Reshaping a nanobody against an integron cassette protein

The target, a putative bacterial integron gene cassette protein: MQNNDGIGLMNDTKWDELRIAMYEYPQTLMWRTKDIENGYISEWDAEWYYHFRPSLNSYKTIEWVEILIDDEQTKQEIIKILKKIHVPGEVEETIIRVYGYAKDKYVDYI

The starting binder, a nanobody (VHH) of 121 residues: QVQLVESGGGLVQAGGSLRLSCAASGFTDRILSMHWYRQAPGKEREWVAAISLSLGLTHYADSVKGRFTISRDNAKNTVYLQMNSLKPEDTAVYYCNVRTLSPGRDFYEYWGQGTQVTVSA

This is the structural model for those sequences.
């Protein structure tokens, strides 16, 4: 059972499921991450295979990932996928954000 | 050995229909998705349609939406492309493309040799 009162909200298995699902999705979706240790926000990137953290335990620095989605059908499909993985996050107009950590706020599941 | 075998191409009149098949065999990796691409003479290869096997989703390029339908035989790792209302601009070599995930978490991509579709005016 996950303890959501602490810092971490994701595990490597859920990050792997997310990475695989985004790679499998037929349209290439842009993503960017925020680093929990130094606050750096990456540039937008389309490369899920080579650039989104492929090794075990490499996901520890991800405070959040944002996925850029500007089409309503795509958004609903991605929401369905993320609900199945059971990830904590927020859905905004053109962005879905998945949280690796909660910082000073409660984050609910998508 | 990994094999992708396309079939079902041929010559058809505009307004006609064809059904392409892509049979995938010899794969030991998990197959994530199967795609159709096409390449007309003198043009770059273009994506046509995809089916995500574990996600259960299908997607189409705008140029074929409403005319082409991708489907799969769940028992055989075979995908089909039903092409209706064919136009001369659909003339191309159609390629099957398979994307996999290895147990070591590497992604791989495989291509078939292609099947010719010719649509006469």
């Amino acid at each position: 059972m996950q303890n959501n009162d602490g810092i971490g909200l994701m595990n490597d298995t859920k990050w792997d499921e997310l990475r695989i699902a985004m790679y499998e999705y037929p349209q290439t979706l842009m993503w960017r991450t925020k680093d929990i240790e130094n606050g750096y926000i990456s540039e937008w990137d389309a490369e899920w295979y080579y650039h989104f953290r492929p090794s075990l335990n490499s996901y520890k620095t991800i405070e959040w990932v944002e996925i850029l989605i500007d089409d309503e059908q795509t958004k609903q499909e991605i929401i369905k996928i993320l609900k199945k993985i059971h990830v904590p996050g927020e859905v905004e107009e053109t962005i879905i954000r998945v949280y690796g950590y909660a910082k000073d706020k409660y984050v609910d599941y998508i | 050995q990994v094999q992708l075998v396309e079939s079902g191409g041929g010559l058809v009149q505009a307004g006609g229909s064809l059904r392409l098949s892509c049979a995938a065999s010899g794969f030991t990796d998990r197959i994530l998705s199967m795609h159709w691409y096409r390449q007309a003479p003198g043009k770059e290869r273009e994506w046509v349609a995809a089916i995500s096997l574990s996600l259960g989703l299908t997607h189409y390029a705008d140029s074929v939406k409403g005319r082409f339908t991708i489907s799969r035989d769940n028992a055989k790792n075979t995908v089909y492309l039903q092409m209706n209302s064919l136009k001369p601009e659909d003339t191309a070599v159609y390629y099957c493309n398979v994307r996999t995930l290895s147990p070591g978490r590497d992604f791989y991509e495989y291509w078939g040799q292609g099947t010719q579709v010719t649509v006469s005016a």

Residues are numbered sequentially along each chain, not by an antibody scheme. The site on the target combines helical residues D16, I20, A21, Y23, E24, E77 and I81 with loop residues Y25, P26, Q27, Y49, Y50 and R53. The nanobody's CDR2 gathers around target E24, its CDR1 lies beside target Y23, and its CDR3 stretches toward target D16 and Y49.

Every structure and outcome here comes from computation, and nothing has been measured. Each round makes replacements in the parent sequence, meaning the best binder so far.

Round 1. We begin with S52G in CDR2, where the serine rests against target E24. The variant comes out far behind in the prediction, with no reliable placement on the target. Glycine removes the side chain and frees the backbone, which may loosen the loop that holds E24.

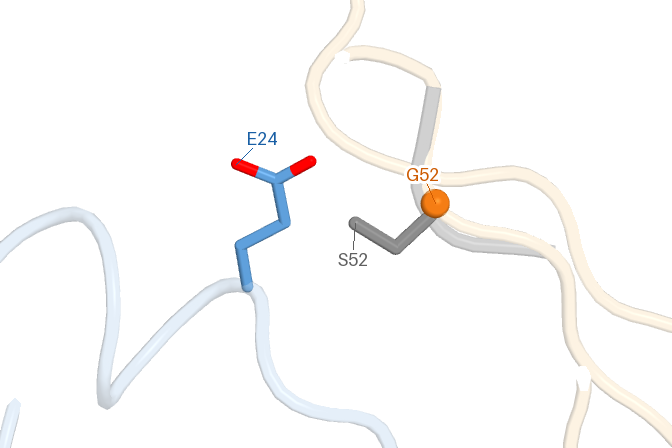
S52G laid onto the parent's pose beside target E24, with the old side chain gray, the new one orange and the target blue. Throughout, dashed lines are the polar contacts of just the one model drawn; some don't hold up in repeat predictions, and the text doesn't count them.

Round 2. R30H replaces a CDR1 arginine that only grazes target E24. This is expected to be a weaker binder, and its position is uncertain. So light a contact explains little, though losing a positive charge near an acidic surface could matter.

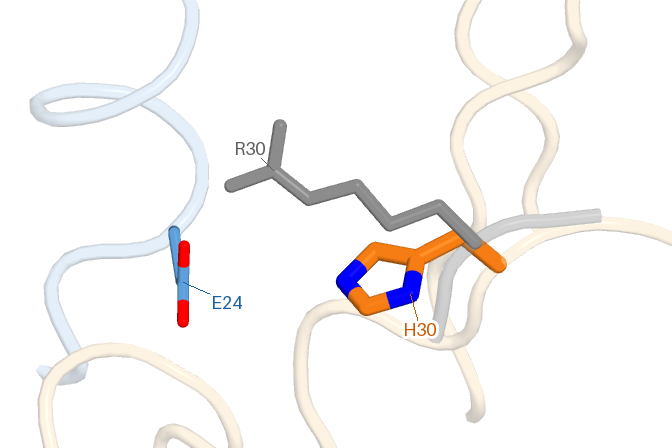
R30H beside target E24.

Round 3. G104S alters a CDR3 glycine that has no lasting contact with the target. The prediction is essentially unchanged. Serine makes no lasting contact either, so the loop seems to have room for it. We keep the parent sequence.

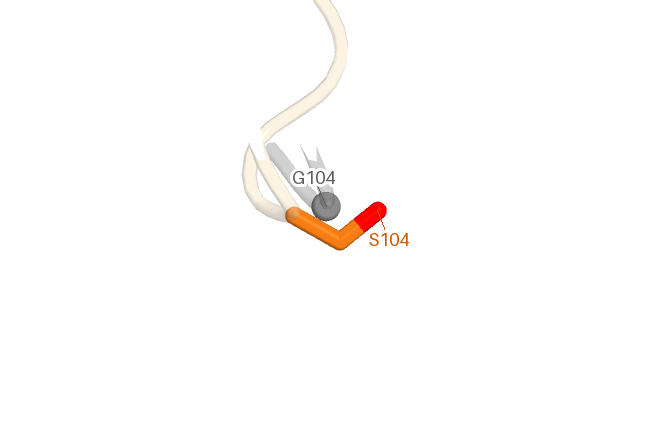
G104S, with no target residue near enough to draw.

Round 4. Next comes L53H/R105V/F107W. Binder L53 hydrogen-bonds to target E24 through its backbone, R105 forms a salt bridge with target D16, and F107 lies against target R19, I20, Y23 and Y49. The combination is computed to be strongly unfavorable, and no dependable complex emerges. Valine cannot form the salt bridge and tryptophan may crowd its neighbors, but we cannot separate the three effects.

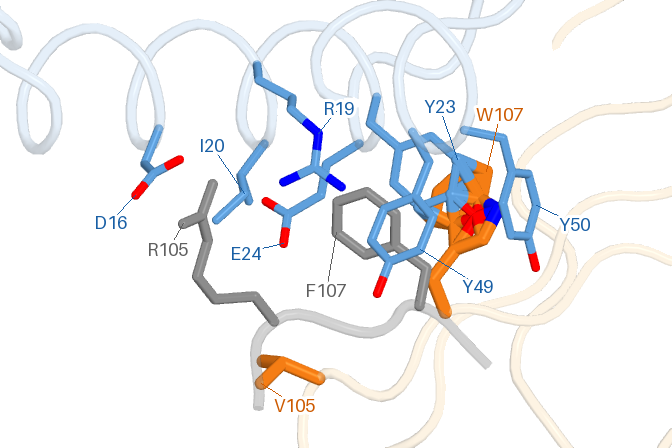
F107W and R105V among target D16, R19, I20, Y23 and Y49.

Round 5. L55P changes a CDR2 leucine that touches target E24 and I81 and makes a backbone hydrogen bond to E24. We expect a much weaker binder, and the model finds no convincing fit. Proline has no amide hydrogen to donate and restricts the backbone, so it probably disrupts the hold on E24.

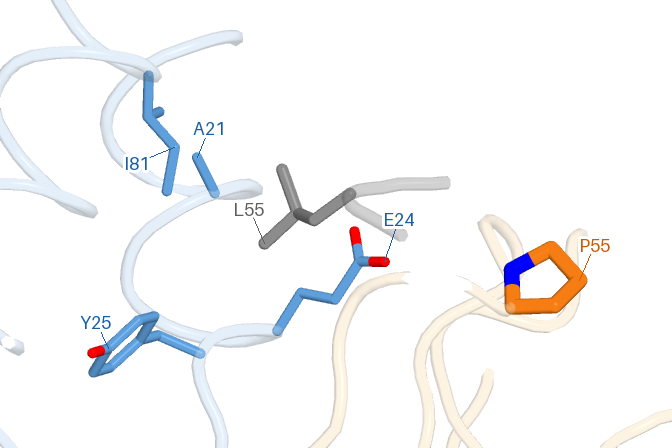
L55P laid onto the parent's pose near target A21, E24, Y25 and I81.

Round 6. In L32I/L57E/D106M, binder L32 starts against target Y23 and E24, L57 against target Y25 and E77, and D106 at the edge of target Y49. Together they fall far behind in the prediction, leaving the binding mode unresolved. A glutamate facing target E77 could be repelled, although this round does not test it alone.

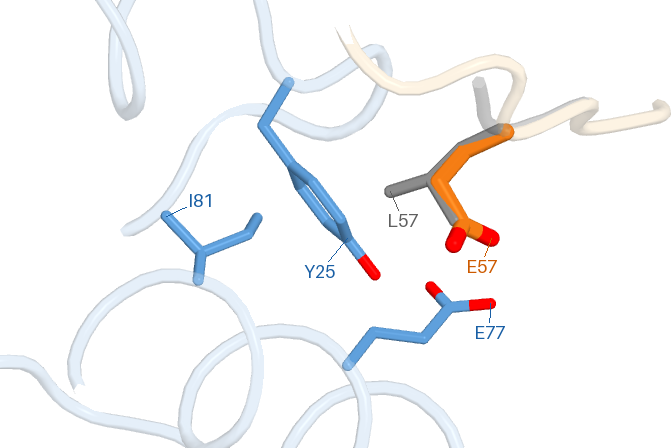
L57E laid onto the parent's pose near target Y25, E77 and I81.

Round 7. R105N/D106V/F107V rewrites a stretch of CDR3: the arginine paired with target D16, the aspartate brushing target Y49, and the phenylalanine over target I20 and Y23. The change is computed to be highly unfavorable, with no trustworthy docking. The lost charge pair is one possible cause, and two adjacent branched valines might also reshape the loop.

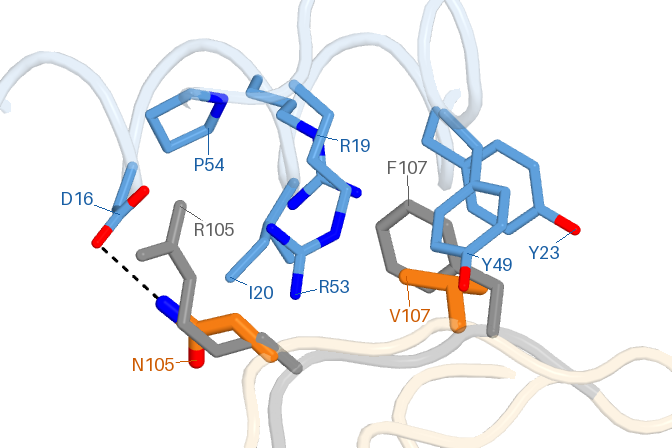
R105N and F107V near target D16, R19, I20, Y23 and Y49.

Round 8. L57G removes the leucine side chain that leans on target Y25 and E77. The result is expected to bind far more weakly, and it settles into no clear position. Leucine likely supplies useful nonpolar cover for the tyrosine ring, and glycine may also make CDR2 too flexible.

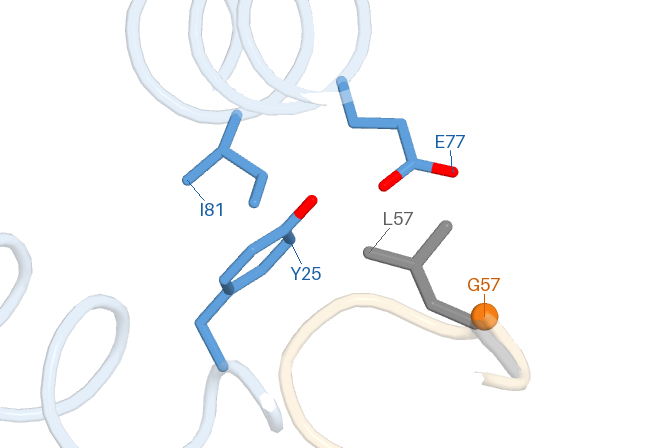
L57G laid onto the parent's pose near target Y25, E77 and I81.

Round 9. Now consider L32E/S33D/F107L. Binder L32 contacts target Y23 and E24, S33 just reaches E24, and F107 covers target R19, I20, Y23 and Y49. The prediction puts this variant well behind, without a credible complex. Two new acids near target E24 suggest repulsion, but the leucine's share is unknown.

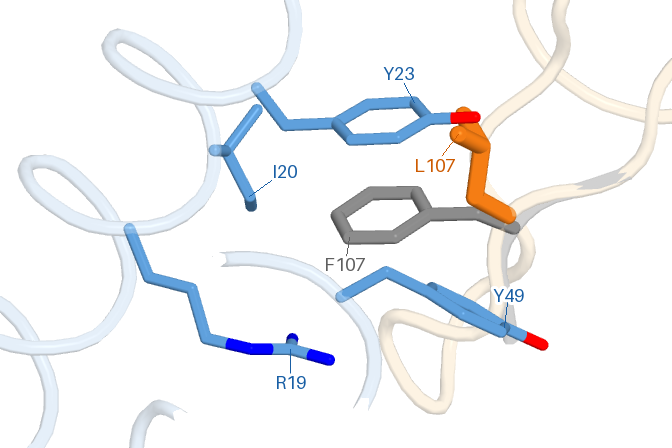
F107L laid onto the parent's pose near target R19, I20, Y23 and Y49.

Round 10. F107H changes that same phenylalanine, over target I20 and the two tyrosines, by itself. It is computed to be very unfavorable, and the nanobody cannot be placed with confidence. Histidine's polar ring may sit poorly on this largely nonpolar patch.

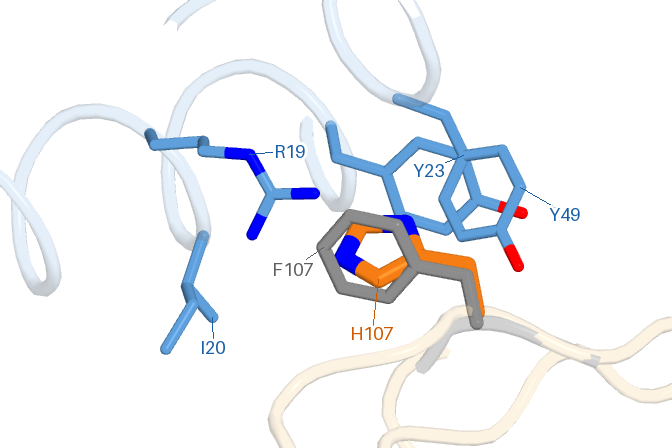
F107H laid onto the parent's pose near target R19, I20, Y23 and Y49.

Round 11. A50L/L57W/R105Y replaces the alanine against target P26, the leucine against target Y25 and E77, and the arginine paired with target D16. A far weaker binder is expected, with no well-defined interface. Added bulk at binder positions 50 and 57 could prevent a close approach, and tyrosine gives up the positive charge. Any of these might contribute.

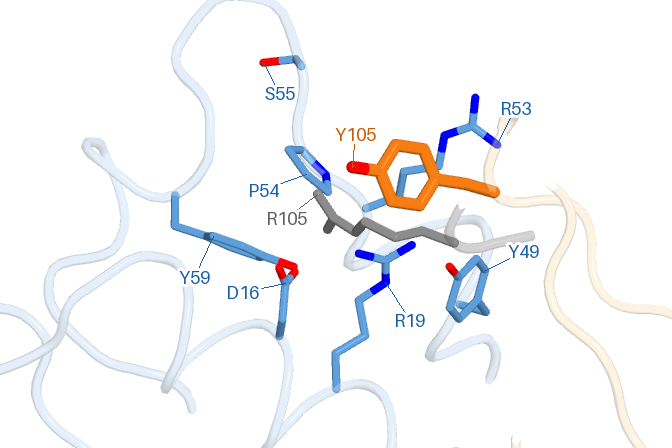
R105Y near target D16, R19, Y49 and R53.

Round 12. L55M returns to the leucine beside target E24 and I81. Methionine comes out a long way behind in the prediction, and its contacts cannot be read reliably. Unlike proline, it can still donate a backbone hydrogen bond, so leucine's branched shape appears to matter too.

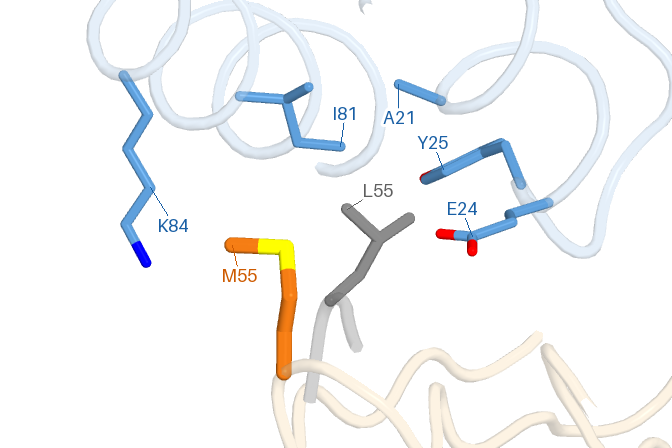
L55M near target A21, E24, Y25 and I81.

Round 13. In S52Y/S54Y/L57K, both serines contact target E24, with S54 bonding to it through backbone and side chain, while L57 meets target Y25 and E77. The set is computed to be heavily unfavorable and yields no secure arrangement. Two aromatic rings may overfill the space around E24, though the lysine could also be responsible.

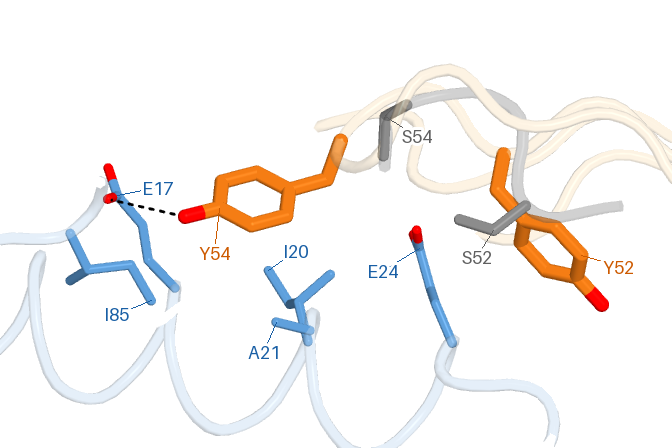
S54Y and S52Y near target E17, I20, A21, E24 and I85.

Round 14. S52A/L53I/F107A changes the serine against target E24, the leucine whose backbone bonds to E24, and the phenylalanine over target R19, I20, Y23 and Y49. This variant comes out ahead in the prediction and becomes the parent sequence. Binder A52 touches target P26 as well as E24, and I53 keeps the backbone bond. A107 retains target Y23 and Y49, gives up R19 and I20, and adds a backbone hydrogen bond to target Y50. Elsewhere in the binder, L101 now reaches target Y49, the R105 backbone bonds to it, and R99 leaves target Y23. A small residue at 107 may let CDR3 settle closer, but no replacement earns the credit alone.

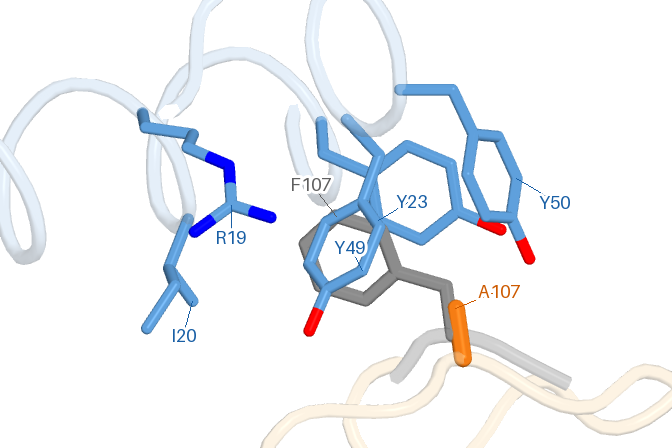
F107A among target R19, I20, Y23, Y49 and Y50.

Round 15. S54Q replaces the serine whose backbone and side chain both hydrogen-bond to target E24. The variant is expected to be a stronger binder, and we carry it forward. Glutamine keeps the backbone bond and lies along E24, while the side-chain bond disappears. The broader contact seems to be worth more than the serine hydroxyl.

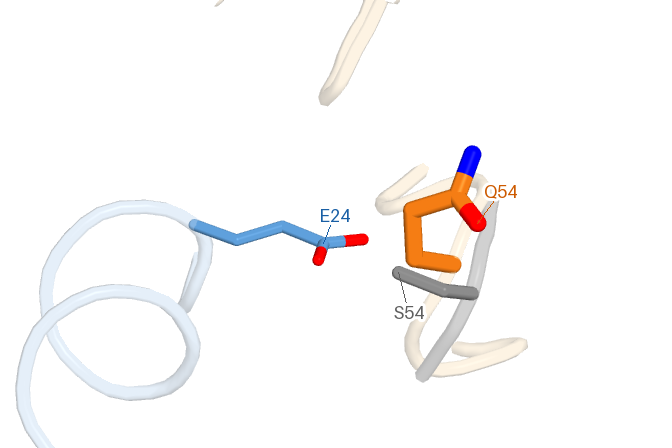
S54Q beside target E24.

Round 16. T58I changes a CDR2 threonine with no persistent target contact. The replacement is computed to be favorable and joins the parent sequence. Isoleucine also stays clear of the target, so contacts do not explain the gain. It may steady the strand carrying binder L57 and H59.

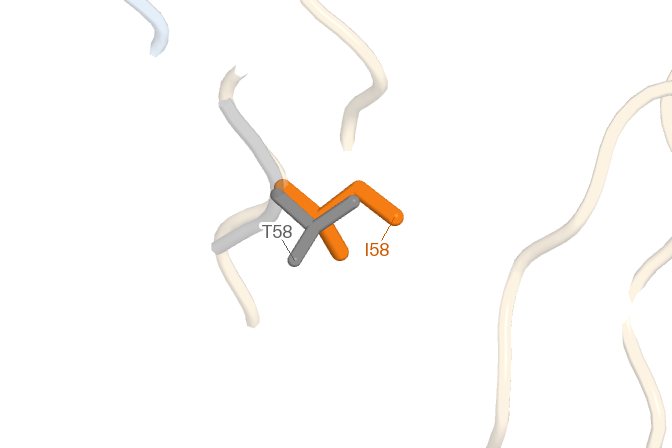
T58I, with no target residue near enough to draw.

Round 17. H59Q replaces a histidine that sits against target Y25 and P26 and hydrogen-bonds to target E77. It lands far behind in the prediction. Glutamine still touches P26 and bonds to both Y25 and E77, but no longer lies against Y25, and binder L57 loses E77. Binder R105 also moves away from the like-charged target R53, which evidently does not compensate. The flat histidine ring probably offers a fit that hydrogen bonds cannot replace.

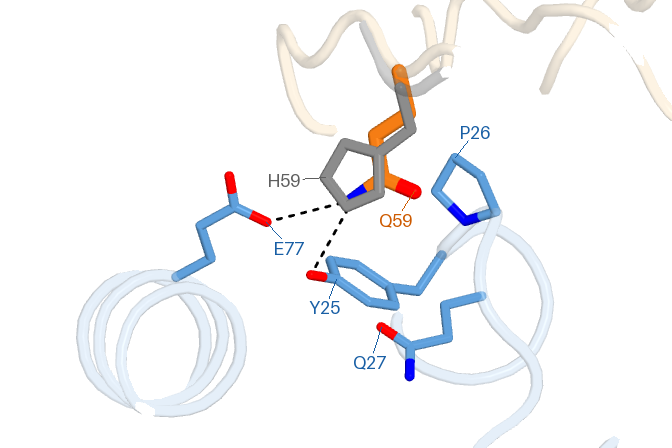
H59Q among target Y25, P26, Q27 and E77.

Round 18. For L32G/H59V/D106F, binder L32 now contacts target I20, Y23 and E24, H59 meets target Y25, P26 and E77, and D106 skims target Y49. A much weaker binder is expected, with no believable complex. Glycine strips away a nonpolar side chain and valine lacks histidine's ring and hydrogen bond, so either could contribute.

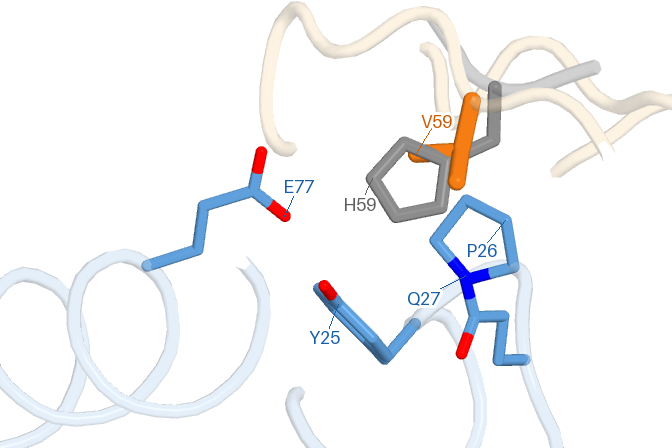
H59V among target Y25, P26, Q27 and E77.

Round 19. D106F alone replaces the aspartate at the edge of target Y49. It comes out about level in the prediction, so the parent sequence stays. Phenylalanine only brushes target Y49 and Y50, while binder A107 comes to rest on Y50 and R105 draws away from target R53. This position looks peripheral, which points to L32G, H59V or both for the previous round's loss.

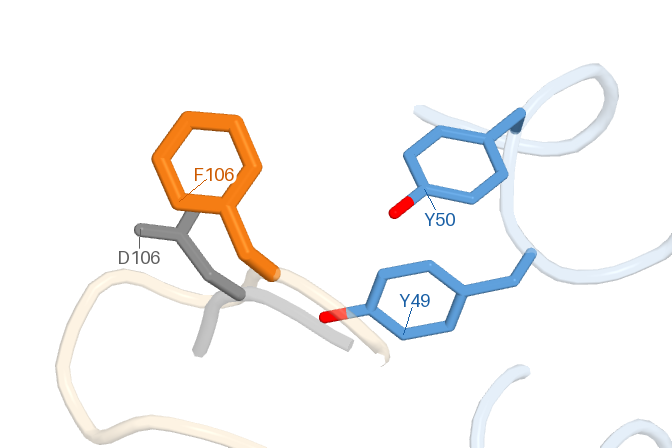
D106F near target Y49 and Y50.

The best design overall is that of round 16, carrying S52A/L53I/S54Q/T58I/F107A. It comes out far ahead of the start in the prediction, with a confidently modelled interface.

Its sequence: QVQLVESGGGLVQAGGSLRLSCAASGFTDRILSMHWYRQAPGKEREWVAAIAIQLGLIHYADSVKGRFTISRDNAKNTVYLQMNSLKPEDTAVYYCNVRTLSPGRDAYEYWGQGTQVTVSA

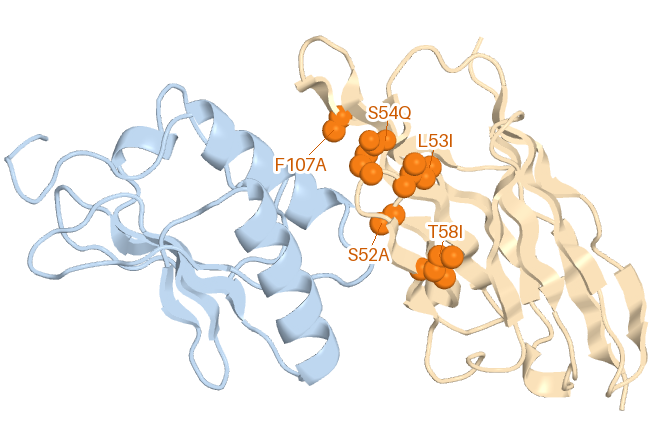
The final complex, with the target pale blue, the binder pale orange and side chains that differ from the start as orange spheres.

What does this target want? The predictions favor a CDR2 that holds target E24 through the backbone of binder residues 53 to 55, with glutamine at 54 and compact alanines at 50 and 52 against target P26. They favor leucines at binder positions 55 and 57, covering target A21, Y25 and I81 between them, histidine at 59 against target Y25, P26 and E77, and isoleucine at 58 away from the interface.

Across the site, the preferred design lays binder L32 and L101 over target I20 and the tyrosines Y23 and Y49, pairs R105 with target D16, and puts alanine at 107. Support for these, and for binder residues 50, 52 and 53, comes from contacts and combined replacements. Binder positions 104 and 106 tolerate the single changes tried.

The predictions disfavor glycine at binder positions 52 and 57, proline or methionine at 55, glutamine at 59, and histidine at 30 or 107. Less certainly, they argue against acids facing target E24 or E77, bulky rings in CDR2, and removing the arginine that meets target D16.